# Shaping a minibinder against an XRE-type DNA-binding protein

The target is an XRE-type DNA-binding protein from Gammaproteobacteria.

Target sequence: MNTQNIFELLTDDPVEYTLNSLKAKLAIALVELIREKGWTQTATAEQLQISQPRVSNLVRGKLDKFSIDALLSMLVRTGYKIDSTFDPSNSSIPLTMEVKKGR

Starting minibinder: RRYRLYVLEDGRPPEPDDYSQLLFVDGEPYFIYDDEPYPIVRFERDPDGPPNVYLATLRDGDRTFTLRLRAEPQ

All structures and all effects of sequence changes here are computed predictions, not measurements.

## The Ile28–Gly61 patch and the target's N-terminus

The first mutant, I32M on the binder's third strand, is predicted to be advantageous. Ile32 rests against target Arg60 and Gly61. Met32 keeps both and also reaches target Ile28, Val31 and Val59, so its long, unbranched side chain may adapt better to this largely hydrophobic patch. This mutant becomes the parent, the design on which further swaps are made and against which they are judged.

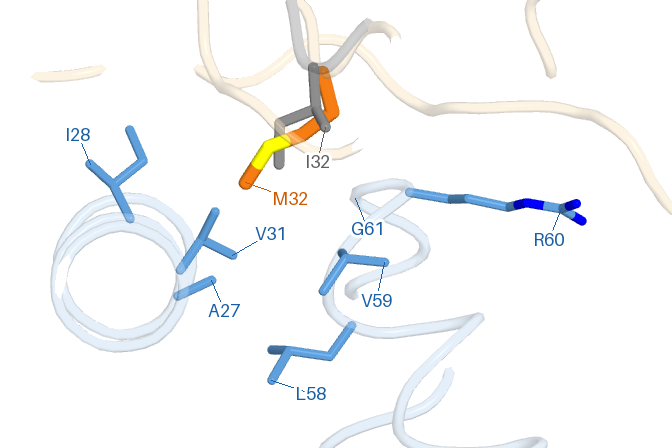
I32M, with the old side chain in gray, the new one in orange and target residues including Ile28, Val31, Val59, Arg60 and Gly61 in blue. Throughout, dashed lines are the polar contacts of just the one model drawn; the description keeps to bonds found in a majority of the models.

R45K, on the fifth strand, is predicted to be tolerated, with no real change. Lysine preserves the positive charge and the salt bridge to target Glu8, but a backbone hydrogen bond with target Asn5 goes, as does binder Met32's contact with target Val59. Neither loss seems to matter much, and the parent stays.

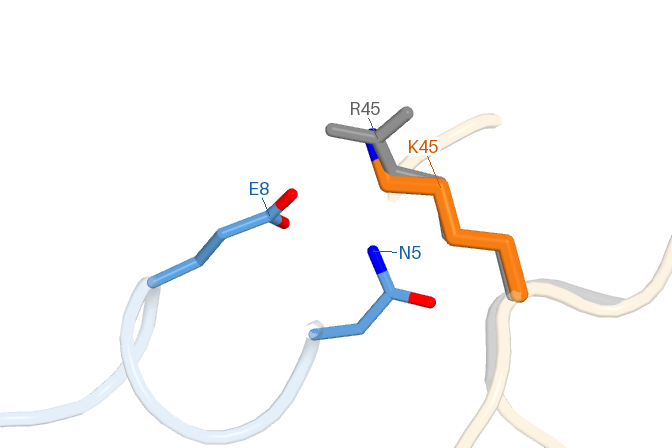
R45K beside target Asn5 and Glu8.

The double swap L22P/M32A also comes out as tolerated, about level with the parent. In the loop before the second strand, Leu22 touches target Ile6 and Leu9, whereas proline only grazes Leu9. Ala32 retains just target Arg60, and binder Leu23 trades target Ala24 and Ile28 for Gly61. The contacts don't explain why shedding so much packing costs so little, and they caution against crediting methionine's reach alone. Neither swap is kept.

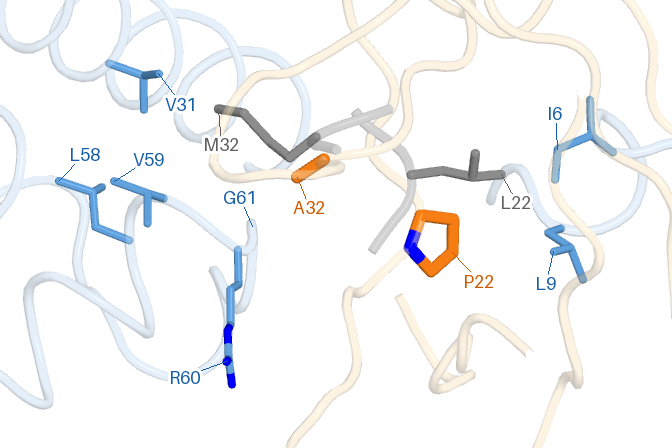
L22P/M32A with target Ile6, Leu9, Val31 and Leu58 through Gly61.

On the sixth strand, Y54F is predicted to make little difference. Tyr54 lies against target Asn5 and Leu9 and hydrogen-bonds to Glu8, while Phe54, lacking the hydroxyl, keeps only Asn5. That hydrogen bond appears dispensable, but with nothing gained the parent retains tyrosine.

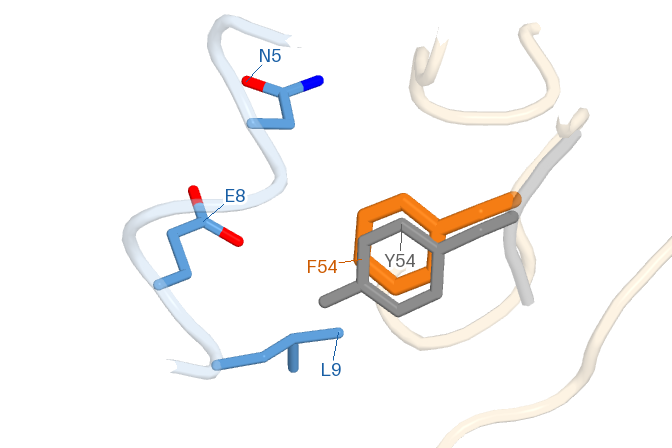
Y54F near target Asn5, Glu8 and Leu9.

The prediction for R42Y, on the fifth strand, is neutral. Arg42 merely brushes target Asn2 and Thr3, and tyrosine brushes Asn2 alone. So peripheral a position probably has little preference between a charge and a ring, and the swap is dropped.

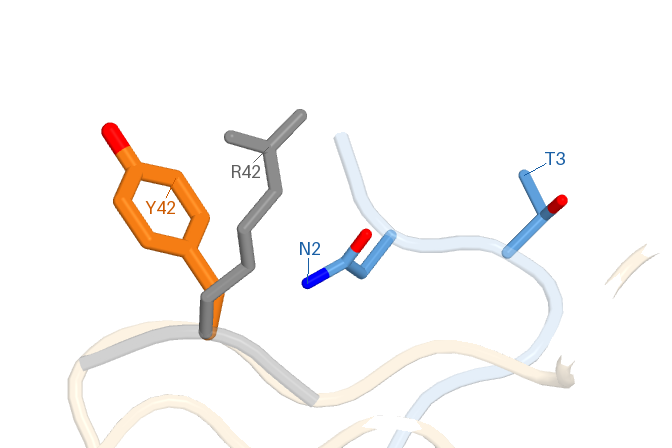
R42Y next to target Asn2 and Thr3.

Back on the third strand, M32L is predicted to be damaging. Leucine holds target Val31, Arg60 and Gly61 but gives up Ile28 and Val59. Lost contact can't be the whole reason, since alanine loses more and is tolerated alongside L22P. One possibility is that branched leucine and isoleucine sit awkwardly where flexible methionine can adjust and small alanine stays out of the way. Met32 remains.

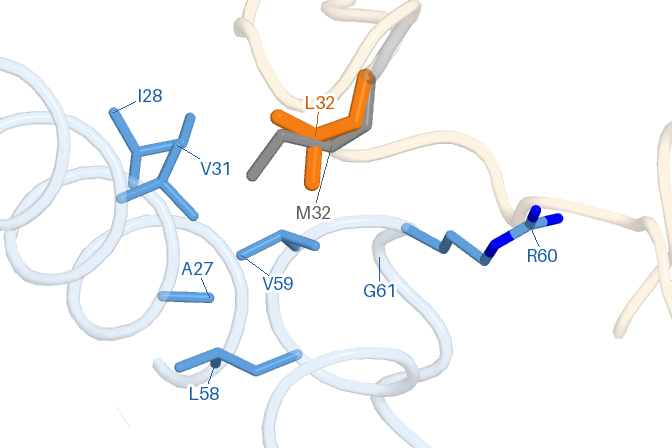
M32L among target Ile28, Val31, Val59, Arg60 and Gly61.

## The Leu10 surface and the Lys62 loop

D18V/P29M is predicted to be severely damaging. In the binder loop, Asp18 forms a salt bridge with target Arg60, which valine can only lean against. On the third strand, Met29 keeps proline's contact with target Ile6 and adds Leu10, while binder Phe24 loses touch with Ile6. The missing charge pair could be responsible, as could the loss of proline's backbone constraint, but the mutant doesn't separate them. Both swaps are discarded.

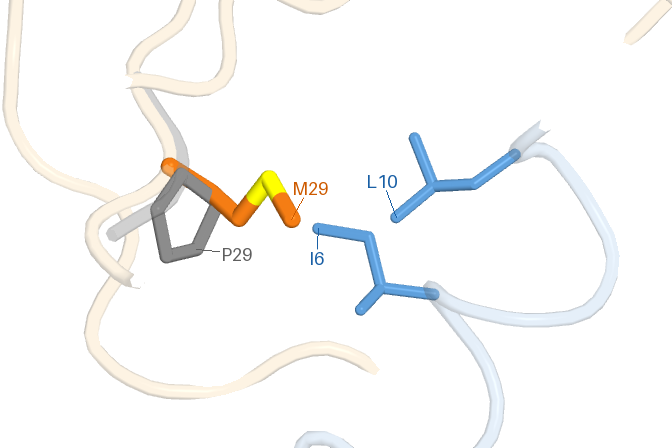
P29M with target Ile6 and Leu10.

For F24Y/E36R, the predicted effect is advantageous. On the second strand, Tyr24 keeps phenylalanine's contacts with target Leu10 and Tyr17 and its backbone hydrogen bond to Ser21, but lets go of Ile6. On the fourth, Arg36 still lies against target Arg35, although a salt bridge has become a pairing of like charges. Binder Pro37 gains target Glu32, and binder Leu22 loses target Leu9. These contacts don't readily account for the improvement, and neither swap can claim it alone. Both enter the new parent.

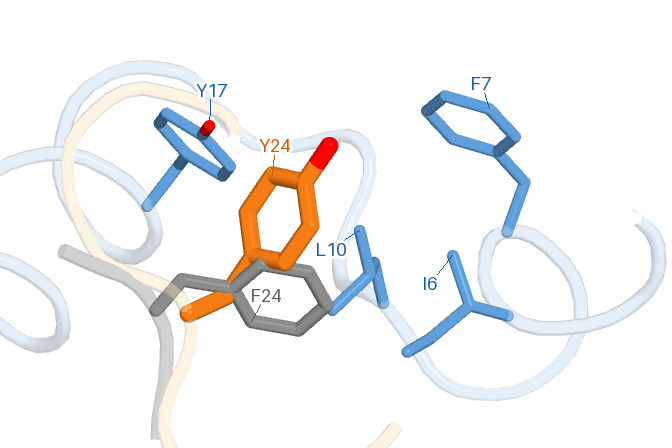
F24Y among target Ile6, Phe7, Leu10 and Tyr17.

The loop swap Y19H comes out as damaging. Either ring lies against target Lys62, but with histidine, nearby binder Asp17 loses a backbone hydrogen bond to target Arg60. Tyrosine's larger ring may give the lysine's aliphatic stem a better surface and help position the loop. The parent keeps Tyr19.

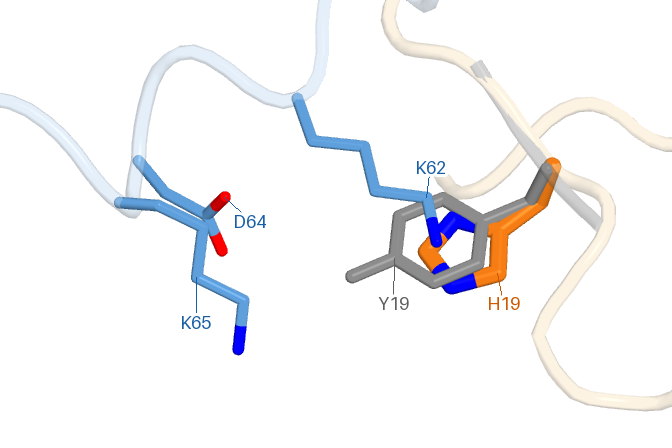
Y19H beside target Lys62, Asp64 and Lys65.

R2Y/L22K is predicted to be damaging too. Tyr2 replaces arginine's salt bridge to target Glu16 with a hydrogen bond to Asn20. Lys22 abandons leucine's contact with target Ile6 and only skims Asn5 and Phe7. Among other shifts, binder Tyr3 leaves target Leu9, and binder Asp17 and Gln21 lose backbone hydrogen bonds to target Arg60 and Gly61. A charge may be unwelcome beside this nonpolar surface, though the lost salt bridge could equally matter. The parent stands.

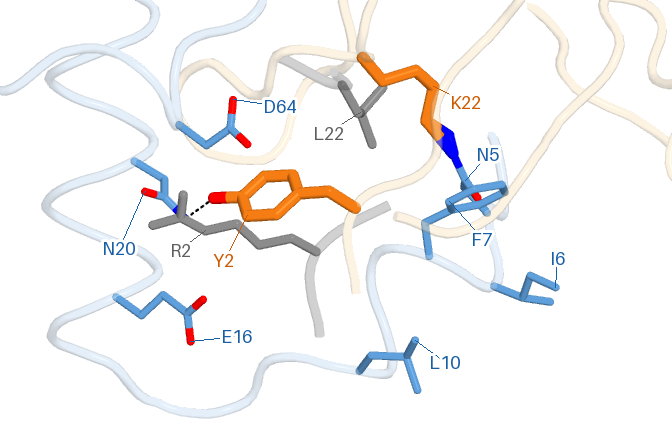
R2Y/L22K with target Asn5, Ile6, Phe7, Glu16 and Asn20.

L5Y/Y24F is predicted to be advantageous. On the first strand, Tyr5 has only the glancing contact with target Leu9 that leucine had. The restored Phe24 sits against target Leu9 and Leu10, giving up Tyr17 and the backbone bond to Ser21. Binder Asp26 now hydrogen-bonds to that serine through both backbone and side chain, while binder Asp17 and Gln21 lose some hydrogen bonds. The interface seems to settle differently, with no way to assign the benefit to one swap. The new parent carries Tyr5, Phe24, Met32 and Arg36.

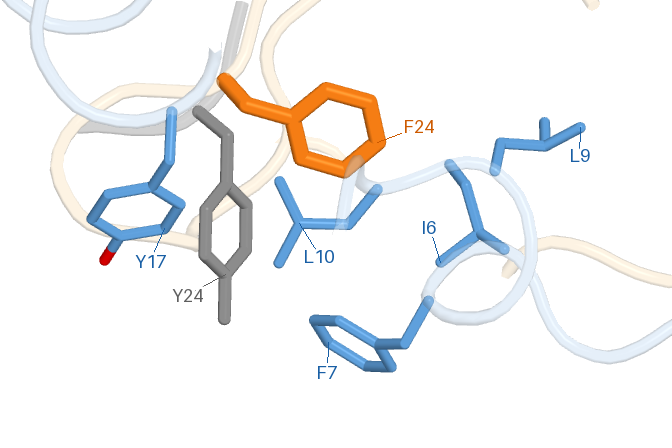
Y24F among target Ile6, Phe7, Leu9, Leu10 and Tyr17.

## Around target Ile6

With F43H/Q74M, the predicted result is essentially unchanged. On the fifth strand, His43 keeps phenylalanine's contact with target Ile6 and adds Asn5 and Phe7. At the binder's C-terminus, methionine grazes target Asp64 just as glutamine does, and binder Gln21 loses its hydrogen bond to that aspartate. Touching more residues brings no net benefit here, so the pair is not carried forward.

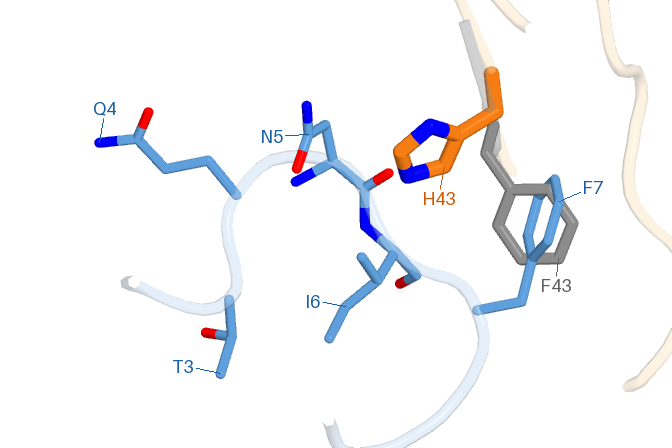
F43H alongside target Thr3 through Phe7.

I40L/E44Y is predicted to be tolerated without being an improvement. Leu40, in a loop, meets target Ile6 as isoleucine does. Glu44, on the fifth strand, has no consistent partner, and tyrosine only just reaches target Asn2 and Gln4. A conservative swap plus a peripheral one plausibly changes little, and the parent is retained.

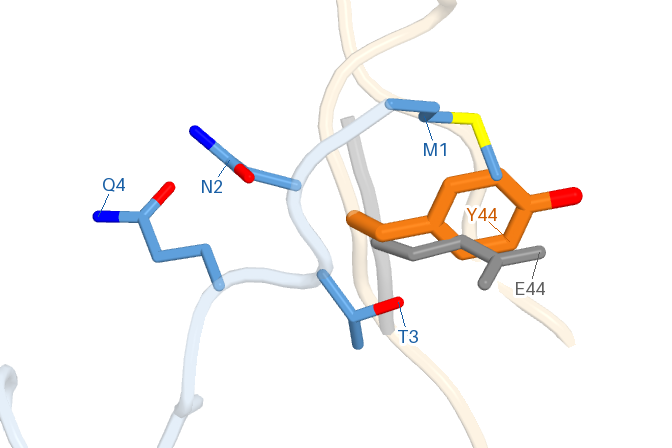
E44Y near target Met1 through Gln4.

## The Ser21–Lys25 helix face and nearby Leu9

Y3F/V25F is damaging in the prediction. On the first strand, Phe3 preserves tyrosine's contact with target Leu9. On the second, Val25 sits against target Ala24 and Lys25, and phenylalanine spreads further to Ser21 and Ile28, while binder Asp26 loses a hydrogen bond to Ser21. The bulky ring may crowd its neighbor, although a role for the missing Tyr3 hydroxyl isn't excluded. Neither swap is adopted.

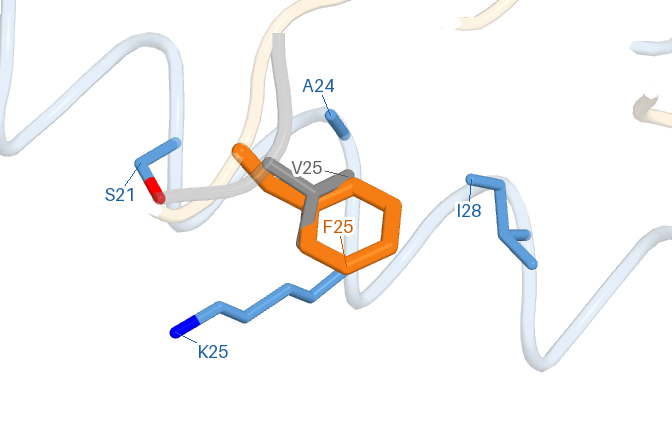
V25F against target Ser21, Ala24, Lys25 and Ile28.

D26S/Y30F is likewise predicted to be damaging. From its loop, Asp26 makes backbone hydrogen bonds to target Tyr17 and Ser21, a side-chain bond to Ser21 and a salt bridge with Lys25. Serine manages only the backbone bond to Ser21 and a hydrogen bond to Lys25. On the third strand, Phe30 touches target Ile28 as tyrosine does. The thinner polar network is the likelier cause, though it isn't tested alone, and the parent stays.

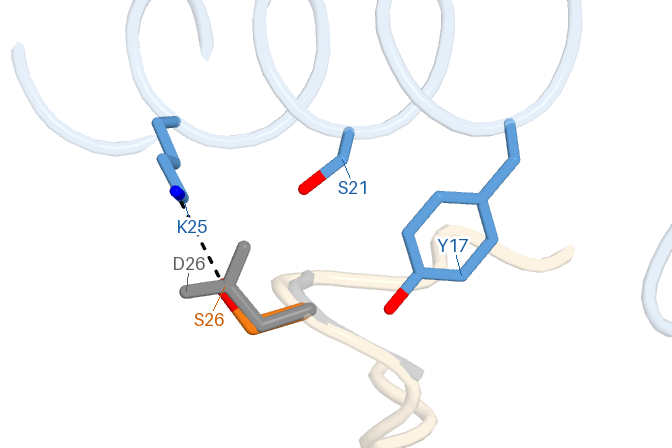
D26S with target Tyr17, Ser21 and Lys25.

The single swap Y3L is predicted to be tolerated, leaving the design about level. Tyr3 rests on target Leu9, whereas leucine finds no lasting contact. This suggests that the ring is optional and points, indirectly, to V25F as the trouble in Y3F/V25F. The parent keeps Tyr3.

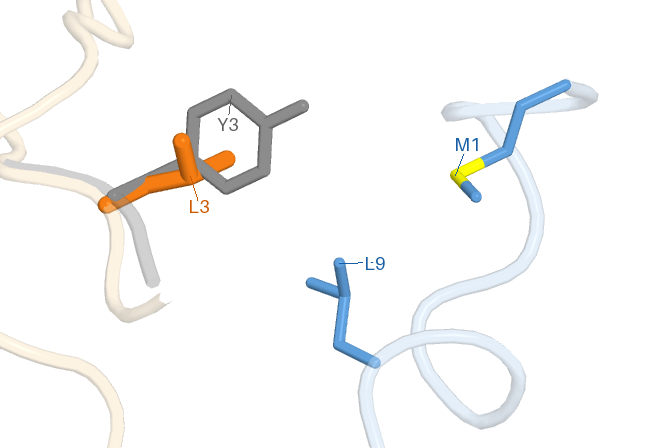
Y3L near target Met1 and Leu9.

For F24V, on the second strand, the prediction is damaging. Phenylalanine spans target Leu9 and Leu10, but valine reaches only Leu9. Binder Tyr3 and Pro29 also lose target Leu9 and Phe7, respectively, and binder Asp26 loses a hydrogen bond to target Ser21. Since phenylalanine and tyrosine each appear here in an improved mutant, a broad aromatic ring seems to suit this surface better than a short branched chain. Phe24 is kept.

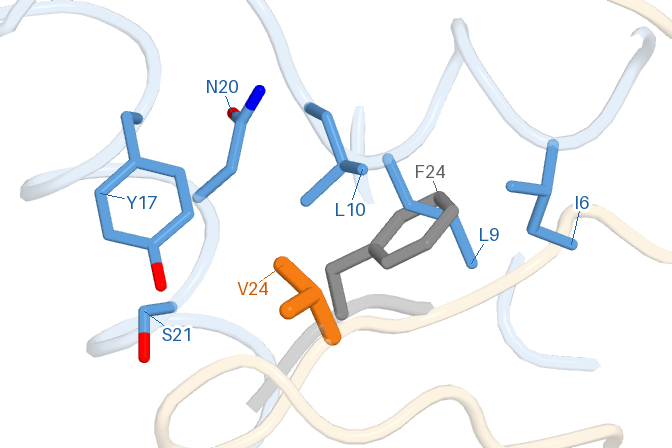
F24V among target Ile6, Leu9, Leu10, Tyr17 and Ser21.

## The Lys62 loop and the rim

R2I/Y19M is predicted to be strongly damaging. In this parent Arg2 only skims target Asn20, and isoleucine settles against Asp64 instead. Met19 turns tyrosine's solid contact with target Lys62 into faint ones with Arg60 and Lys62. Binder Asp17, Ser20 and Gln21 lose backbone-mediated hydrogen bonds to target Lys62, Arg60 and Leu63, while binder Arg4 gains a salt bridge to target Asp64 but approaches the like-charged Lys62. Together with Y19H, this suggests that Tyr19 braces the loop, though R2I may contribute. Both swaps are rejected.

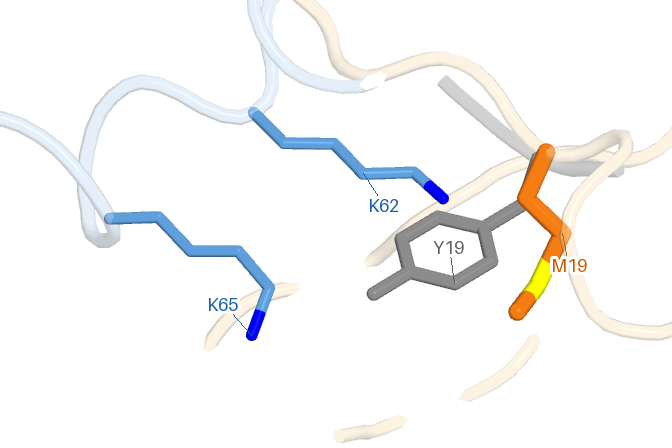
Y19M beside target Lys62 and Lys65.

N52Q, in another binder loop, is predicted to have no appreciable effect. Neither asparagine nor glutamine engages the target consistently, so lengthening the amide presumably has nothing to act on. The parent is unchanged.

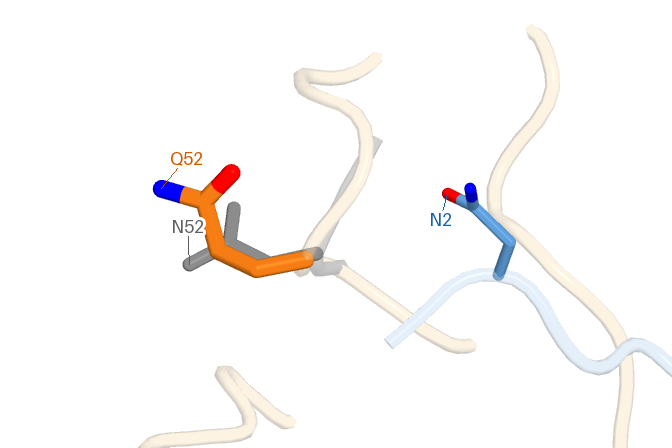
N52Q with target Asn2.

## The interface as a whole

The best design is L5Y/I32M/E36R relative to the start. It is predicted to be far better than the starting minibinder, and its interface is modelled with confidence.

Final sequence: RRYRYYVLEDGRPPEPDDYSQLLFVDGEPYFMYDDRPYPIVRFERDPDGPPNVYLATLRDGDRTFTLRLRAEPQ

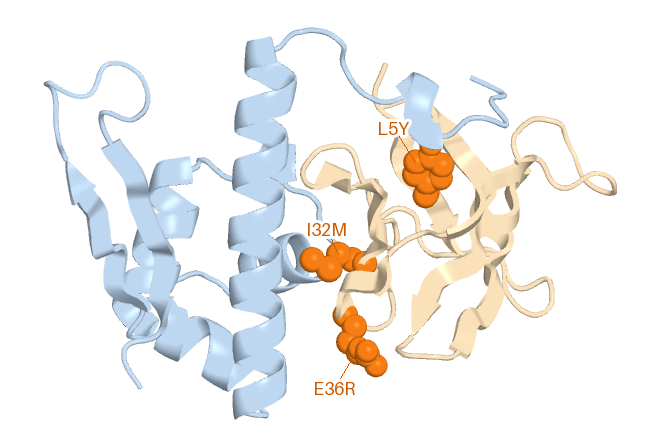
The final complex, with the target in pale blue, the binder in pale orange and the L5Y, I32M and E36R side chains as orange spheres.

The predictions favor a binder that covers the target's nonpolar surfaces with well-fitted side chains. Methionine is preferred to isoleucine or leucine at binder position 32, between target Ile28 and Gly61, although alanine is tolerated together with L22P. Binder position 24 favors an aromatic ring against target Leu10. Binder Tyr5 and Arg36 belong to the best design, but neither is tested alone.

Around that packing, the predictions favor binder Tyr19 against target Lys62. Less directly, from paired swaps, they favor binder Asp18 opposite target Arg60, binder Asp26 opposite target Ser21 and Lys25, and keeping the binder's Arg2, compact Val25 and rigid Pro29. The swaps tried at binder positions 40, 42 to 45, 52, 54 and 74 change little.

The swaps to avoid, on these predictions, are leucine at binder position 32, valine at 24 and histidine at 19. Removing either aspartate, placing lysine at 22, adding bulk at 25 or putting methionine at 19 or 29 is also suspect, even where the new side chain touches more of the target.